# A nanobody at the helical face of Secreted in xylem 11

A phenylalanine juts from a helix of Secreted in xylem 11, a protein of the fungus Fusarium oxysporum, and the nanobody in this series sits around its ring. All structures and outcomes here are computed, with the effect of each sequence change inferred from a predicted interface rather than measured.

Target: MADVSVSIGLLGLAHAEDWDSCHCMRYPDTQTANWCATNFACGDMGPGYTIKPGGDCSRLNGKSISGPDFFNVCRKHDSGNREADSCCTRWVDGVVVQSDGCFK

Starting nanobody: QVQLQESGGGLVQAGGSLRLSCAASGYTSSIDWTAWYRQAPGKEREFVAAIANTGYTNYADSVKGRFTISRDNAKNTVYLQMNSLKPEDTAVYYCAAATFDADTASNYWGQGTQVTVSS

Numbering is sequential along each chain, not an antibody scheme. The ring is the target's Phe40, met by the nanobody's Ala35, Ala96, Ala98 and Asn107. All three binding loops, CDR1 to CDR3, touch the target, and the framework reaches its His77 and Ser79. Each round alters the parent, meaning the best design so far.

## The rim near Asn39 and Leu60

Round 1 sets Asp32Asn + Asp103Leu against the parent, and the predicted advantage goes to the variant. In CDR1, Asp32 only grazes the target's Asn39, whereas Asn32 hydrogen-bonds to it. In CDR3, Leu103 keeps the backbone hydrogen bond to target Thr50 and adds a nonpolar contact with Leu60, while nanobody Ala105 picks up target Ile51. Either substitution could account for the gain, and both carry forward.

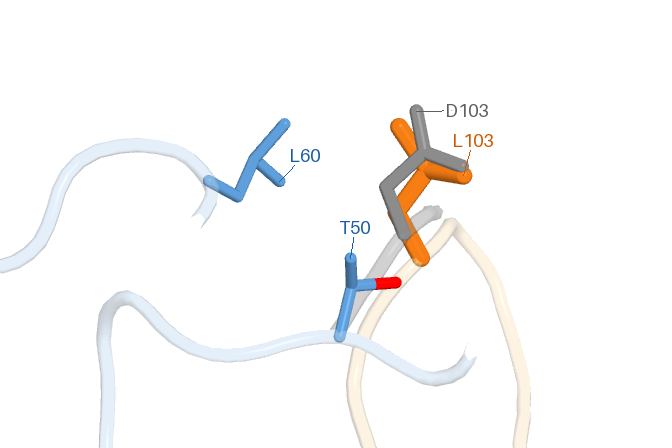
Asp103Leu, with the old side chain in gray, the new one in orange and target residues Thr50 and Leu60 in blue. Here and below, any dashes link polar atoms that lie close in one sampled model; the text counts only contacts that most of the models share.

## Around the Phe40 helix

Once Ala98Leu is made in round 2, the predicted interaction is severely undermined. The methyl group of this CDR3 alanine rests against the target's Asn39 and Phe40. With leucine there is no reliable bound arrangement, probably because the longer side chain has no room against the helix.

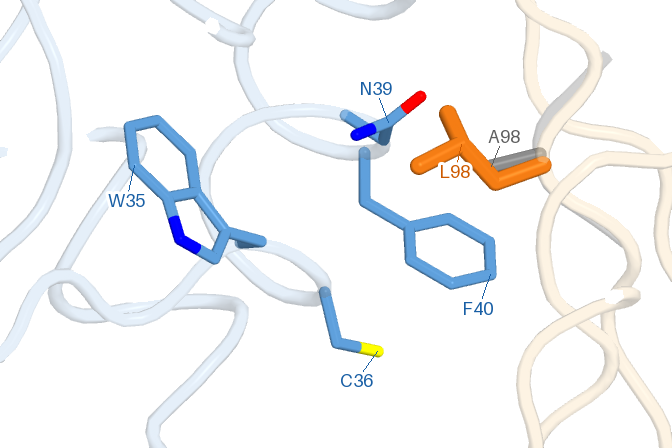
Ala98Leu laid onto the parent's pose, with target Trp35, Cys36, Asn39 and Phe40.

Round 3 tries Ala96Val, and the computed verdict is far worse than for the parent. Ala96, also in CDR3, touches the target's Phe40. Valine adds only two methyl groups, yet the nanobody can no longer be placed with confidence, which suggests a very close fit.

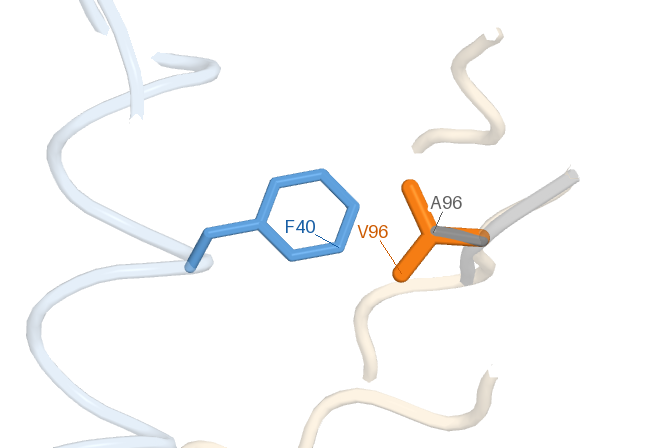
Ala96Val laid onto the parent's pose, beside target Phe40.

With Trp33Leu introduced in round 4, predicted affinity falls steeply. The CDR1 tryptophan spreads across the target's Trp35, Cys36 and Asn39, and the leucine variant finds no convincing pose. Leucine is hydrophobic too, but it may be a poor stand-in for a broad, flat ring.

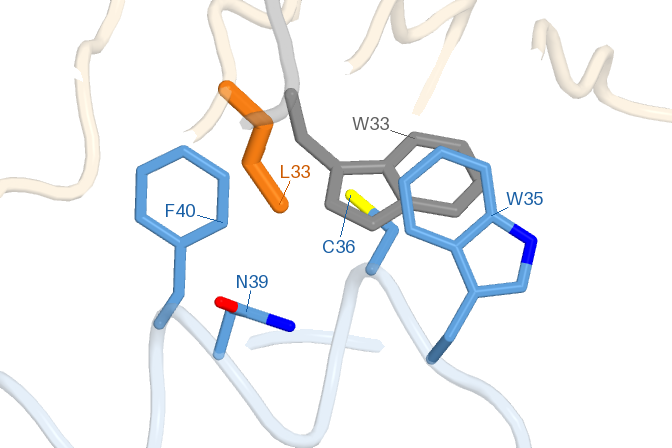
Trp33Leu with target Trp35, Cys36, Asn39 and Phe40.

Modelled binding after Ala35Val, in round 5, is worse than the parent's. Either side chain at this CDR1 position touches target Phe40, and the variant even gains a backbone hydrogen bond from its Thr99 to target Asn39. The contacts do not explain the loss, though crowding is a possibility.

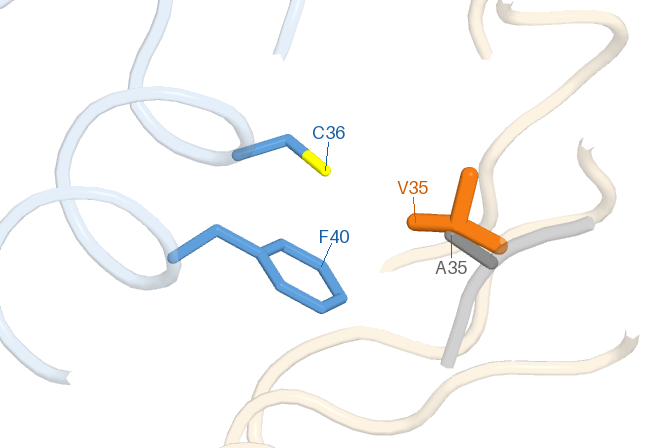
Ala35Val with target Cys36 and Phe40.

Round 6 compares Asn107Glu with the parent, and the prediction favors the parent by a wide margin. Asn107 in CDR3 lies against the target's Phe40 and Gly43, hydrogen-bonding to the Phe40 backbone and to Asp44. Glutamate yields no trustworthy complex, plausibly because it lacks the amide's hydrogen bond donor and brings a negative charge toward Asp44.

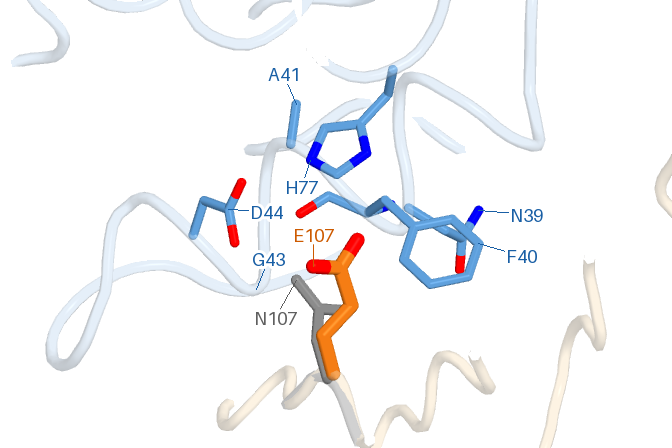
Asn107Glu laid onto the parent's pose, with target residues including Phe40, Gly43 and Asp44.

## The Arg26 and Asp44 sides of the site

Once Asn58Asp is made in round 7, the predicted interaction is strengthened. Asn58 in CDR2 merely brushes target Asn34, while the similarly sized aspartate forms a salt bridge with target Arg26. That charge pairing is the likely benefit, and Asp58 joins the parent.

Contacts shift elsewhere too. Target Thr50 now makes backbone hydrogen bonds with the nanobody's Asp101 and Thr104 in place of Leu103, and loses touch with its Phe100. The backbone bond from Ala105 to target Tyr49, seen in the starting design, registers again, while the one from Phe47 to target Ser79 goes.

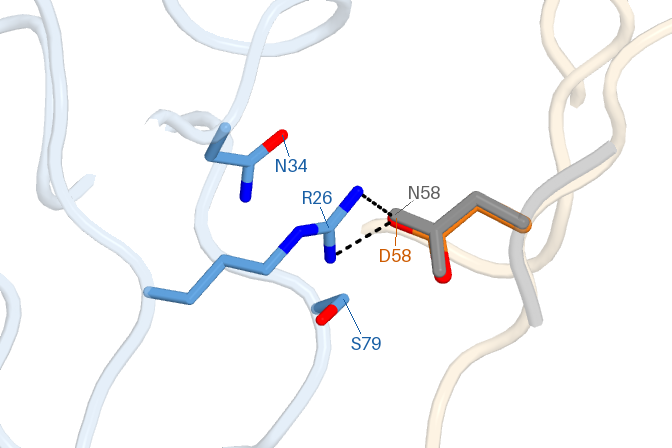
Asn58Asp with target Arg26, Asn34 and Ser79.

Round 8 tries Asn107Tyr, which is computed to be far worse than the new parent. No dependable pose emerges. Tyrosine can donate a hydrogen bond, but from the tip of a large ring, presumably too far out to reproduce asparagine's bonds to target Phe40 and Asp44.

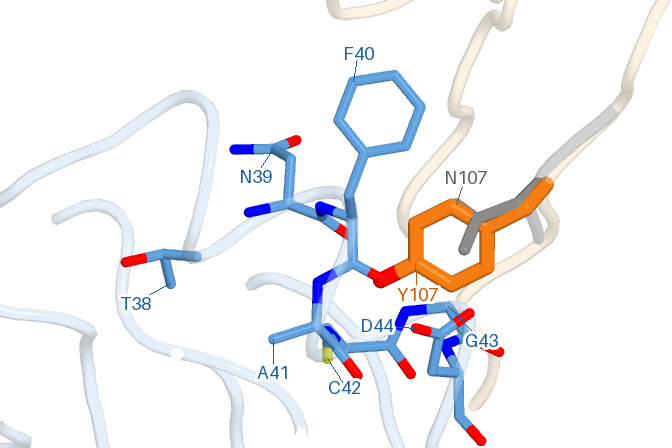
Asn107Tyr laid onto the parent's pose, with the target stretch from Thr38 to Asp44.

With Ala50Val + Tyr56Ile introduced in round 9, expected affinity drops sharply. In the parent's CDR2, Ala50 sits against target Cys36 and Tyr56 skims Arg26. The variant has no well-defined placement. Valine may crowd the cysteine, but its effect cannot be separated from that of losing the tyrosine.

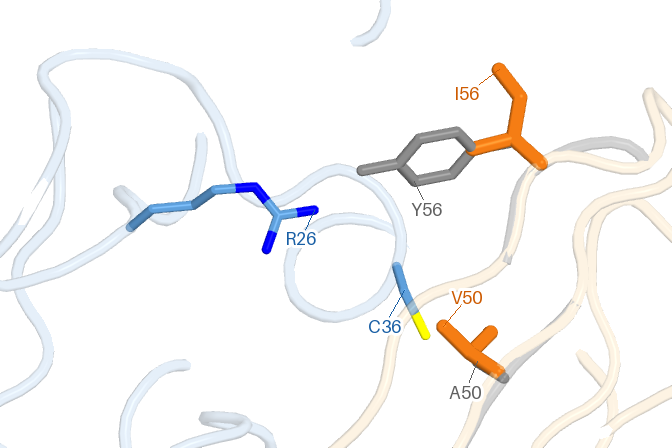
Ala50Val + Tyr56Ile laid onto the parent's pose, with target Arg26 and Cys36.

Round 10 returns to Asn107Glu, now alongside Asp58, and predicted binding is far worse than the parent's. Again no credible complex forms. The salt bridge available in CDR2 apparently cannot offset trading an amide for a carboxylate beside target Asp44.

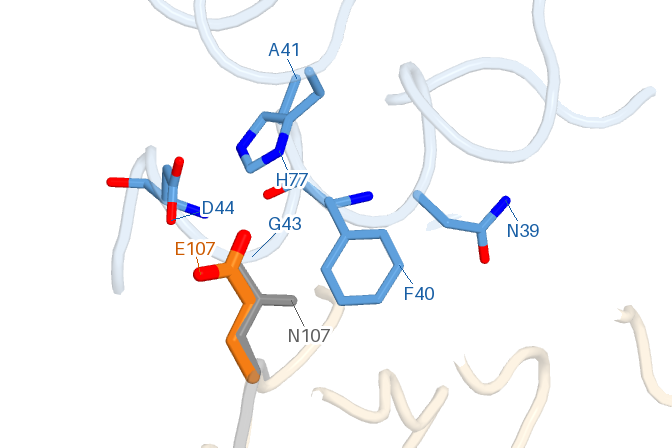
Asn107Glu laid onto the pose of the Asp58 parent, with target residues including Phe40, Asp44 and His77.

## Along the helix from Trp35 to Asp44

Round 11 weighs Trp33Ile + Asn107Leu against the parent, which holds a large predicted advantage. The pair removes both the ring that covers target Trp35 and the amide that bonds to target Asp44, and the pose becomes uncertain. Either loss could be enough.

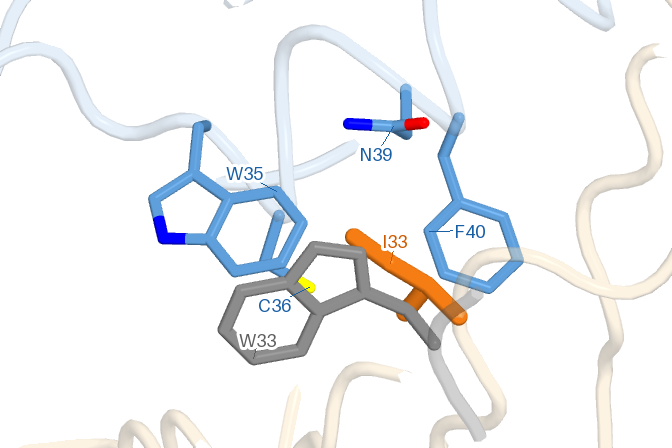
Trp33Ile with target Trp35, Cys36, Asn39 and Phe40.

Once Trp33Val is made in round 12, the modelled interaction is weakened. Valine still meets target Trp35, Cys36 and Asn39, and adds Phe40. The nanobody's Phe47 gains target His77 and Asp78, and its Tyr56 gains Cys36, but CDR3 loses its backbone bonds to target Tyr49 and Thr50. Perhaps the nanobody shifts to bring the smaller residue against the helix, at the expense of the loop. Why valine retains a pose when leucine does not is unclear.

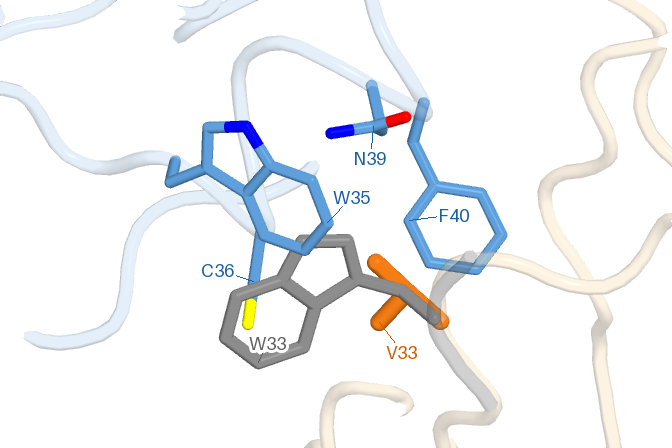
Trp33Val with target Trp35, Cys36, Asn39 and Phe40.

Round 13 tries Tyr59Ser + Asn107Ile, and the computed result is far worse than the parent's. Tyr59 in CDR2 has no lasting contact with the target, while isoleucine cannot supply the side-chain hydrogen bonds of Asn107. The variant lacks a reliable pose. Position 107 is the likelier cause, although the pair does not isolate it.

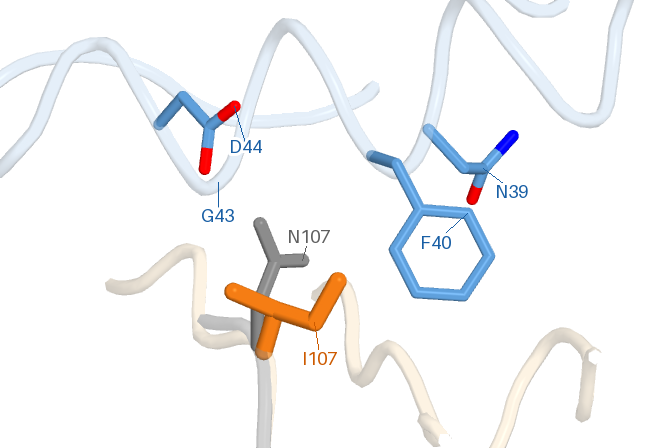
Asn107Ile laid onto the parent's pose, with target Asn39, Phe40, Gly43 and Asp44.

## The outer edge of CDR2

With Asn53Asp introduced in round 14, predicted affinity rises. Neither residue makes steady contact with the target, so the contacts offer no explanation. A longer-range electrostatic effect is conceivable but unproven. Asp53 carries forward.

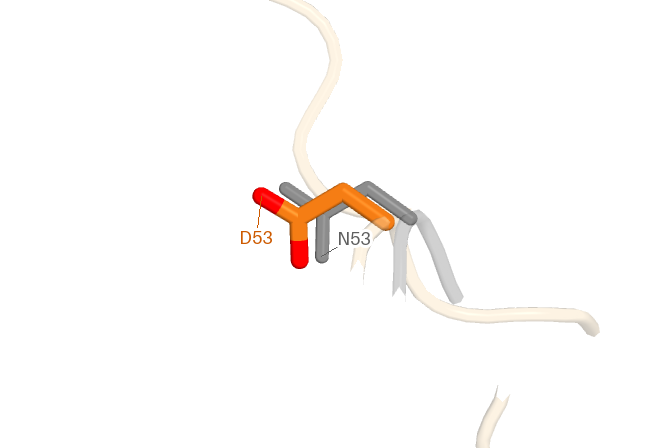
Asn53Asp, with no target residue near enough to be drawn.

## CDR3 between strand and helix

Predicted binding after Ala105Tyr, in round 15, is far worse than the parent's. Ala105 nestles against target Cys42 and pairs backbone to backbone with Tyr49. Tyrosine instead leans on target Thr50 and Ile51. Meanwhile, the nanobody's Phe100 leaves Ile51, and its Asp101 and Thr104 lose their backbone bonds to Thr50. The bulky ring seems to push the loop out of alignment with the strand.

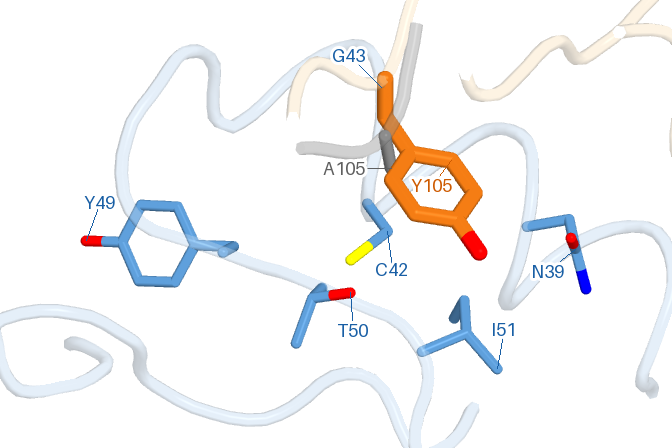
Ala105Tyr with target residues including Cys42, Tyr49, Thr50 and Ile51.

Round 16 sets Ala96Tyr + Ser106Asn against the parent, and the prediction strongly favors the parent. Ala96 adjoins target Phe40, whereas Ser106 hardly reaches Gly43. The variant cannot be confidently positioned. Since even valine fares badly at 96, crowding by tyrosine is a reasonable suspect, though Asn106 may contribute.

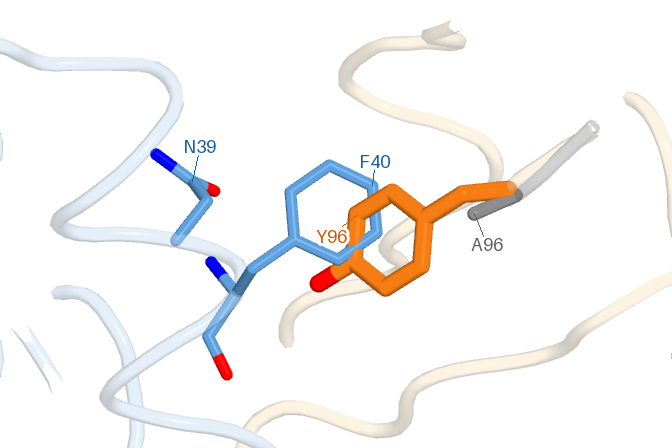
Ala96Tyr laid onto the parent's pose, with target Asn39 and Phe40.

Once Ala98Ile + Ser106Thr is made in round 17, the predicted interaction is badly undermined. No clear pose replaces the parent's close fit of Ala98 against target Asn39 and Phe40. This echoes Ala98Leu and fits a shortage of space, but the extra methyl of threonine near target Gly43 could also matter.

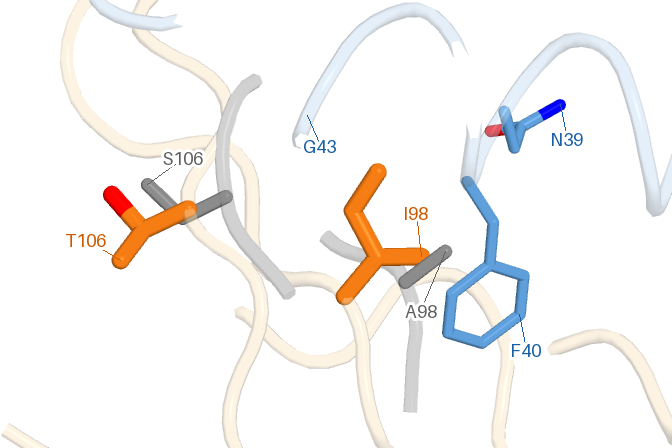
Ala98Ile + Ser106Thr with target Asn39, Phe40 and Gly43.

Round 18 tries Asn107Trp, which is computed to bind far worse than the parent. The largest side chain replaces a compact amide beside target Phe40, Gly43 and Asp44, and no convincing complex results. Like the other replacements here, it probably cannot match asparagine's combination of size and hydrogen bond geometry.

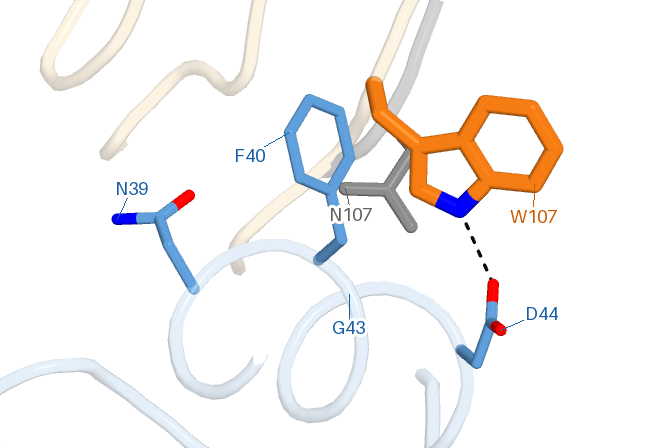
Asn107Trp with target Asn39, Phe40, Gly43 and Asp44.

## The whole interface

The best design of the series is the round 14 variant, carrying Asp32Asn + Asn53Asp + Asn58Asp + Asp103Leu. Its interface is modelled with confidence, and its predicted binding is far better than the starting nanobody's.

Final nanobody: QVQLQESGGGLVQAGGSLRLSCAASGYTSSINWTAWYRQAPGKEREFVAAIADTGYTDYADSVKGRFTISRDNAKNTVYLQMNSLKPEDTAVYYCAAATFDALTASNYWGQGTQVTVSS

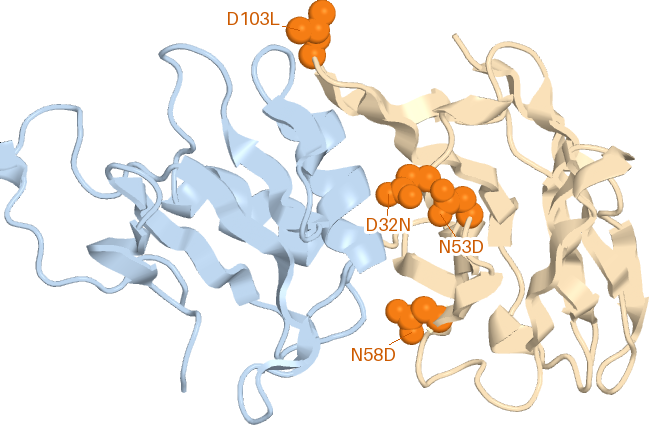
The final complex, with the target in pale blue, the nanobody in pale orange and the side chains that differ from the start as orange spheres.

The predictions favor a binder that leaves room for the target's helix. That means alanines at nanobody positions 35, 96 and 98 around target Phe40, and at 105, where CDR3 forms backbone bonds along the strand at Tyr49 and Thr50. Alanine may also suit position 50, although it changes only as part of a pair. The helix appears best served by a broad tryptophan at nanobody position 33 and a short, hydrogen-bonding asparagine at 107. Framework Tyr37 and Arg45 bond to target His77 and Ser79, but are never varied.

At the rim, the predictions favor aspartate at 58, opposite target Arg26, and aspartate at 53 for reasons the contacts leave open. They also favor the combination of an amide at 32 near target Asn39 and a leucine at 103 near target Leu60. They argue against adding bulk at the closely fitted alanines, swapping Trp33 for a smaller aliphatic residue, or giving up Asn107 for glutamate, an aromatic ring or, less certainly, an aliphatic side chain.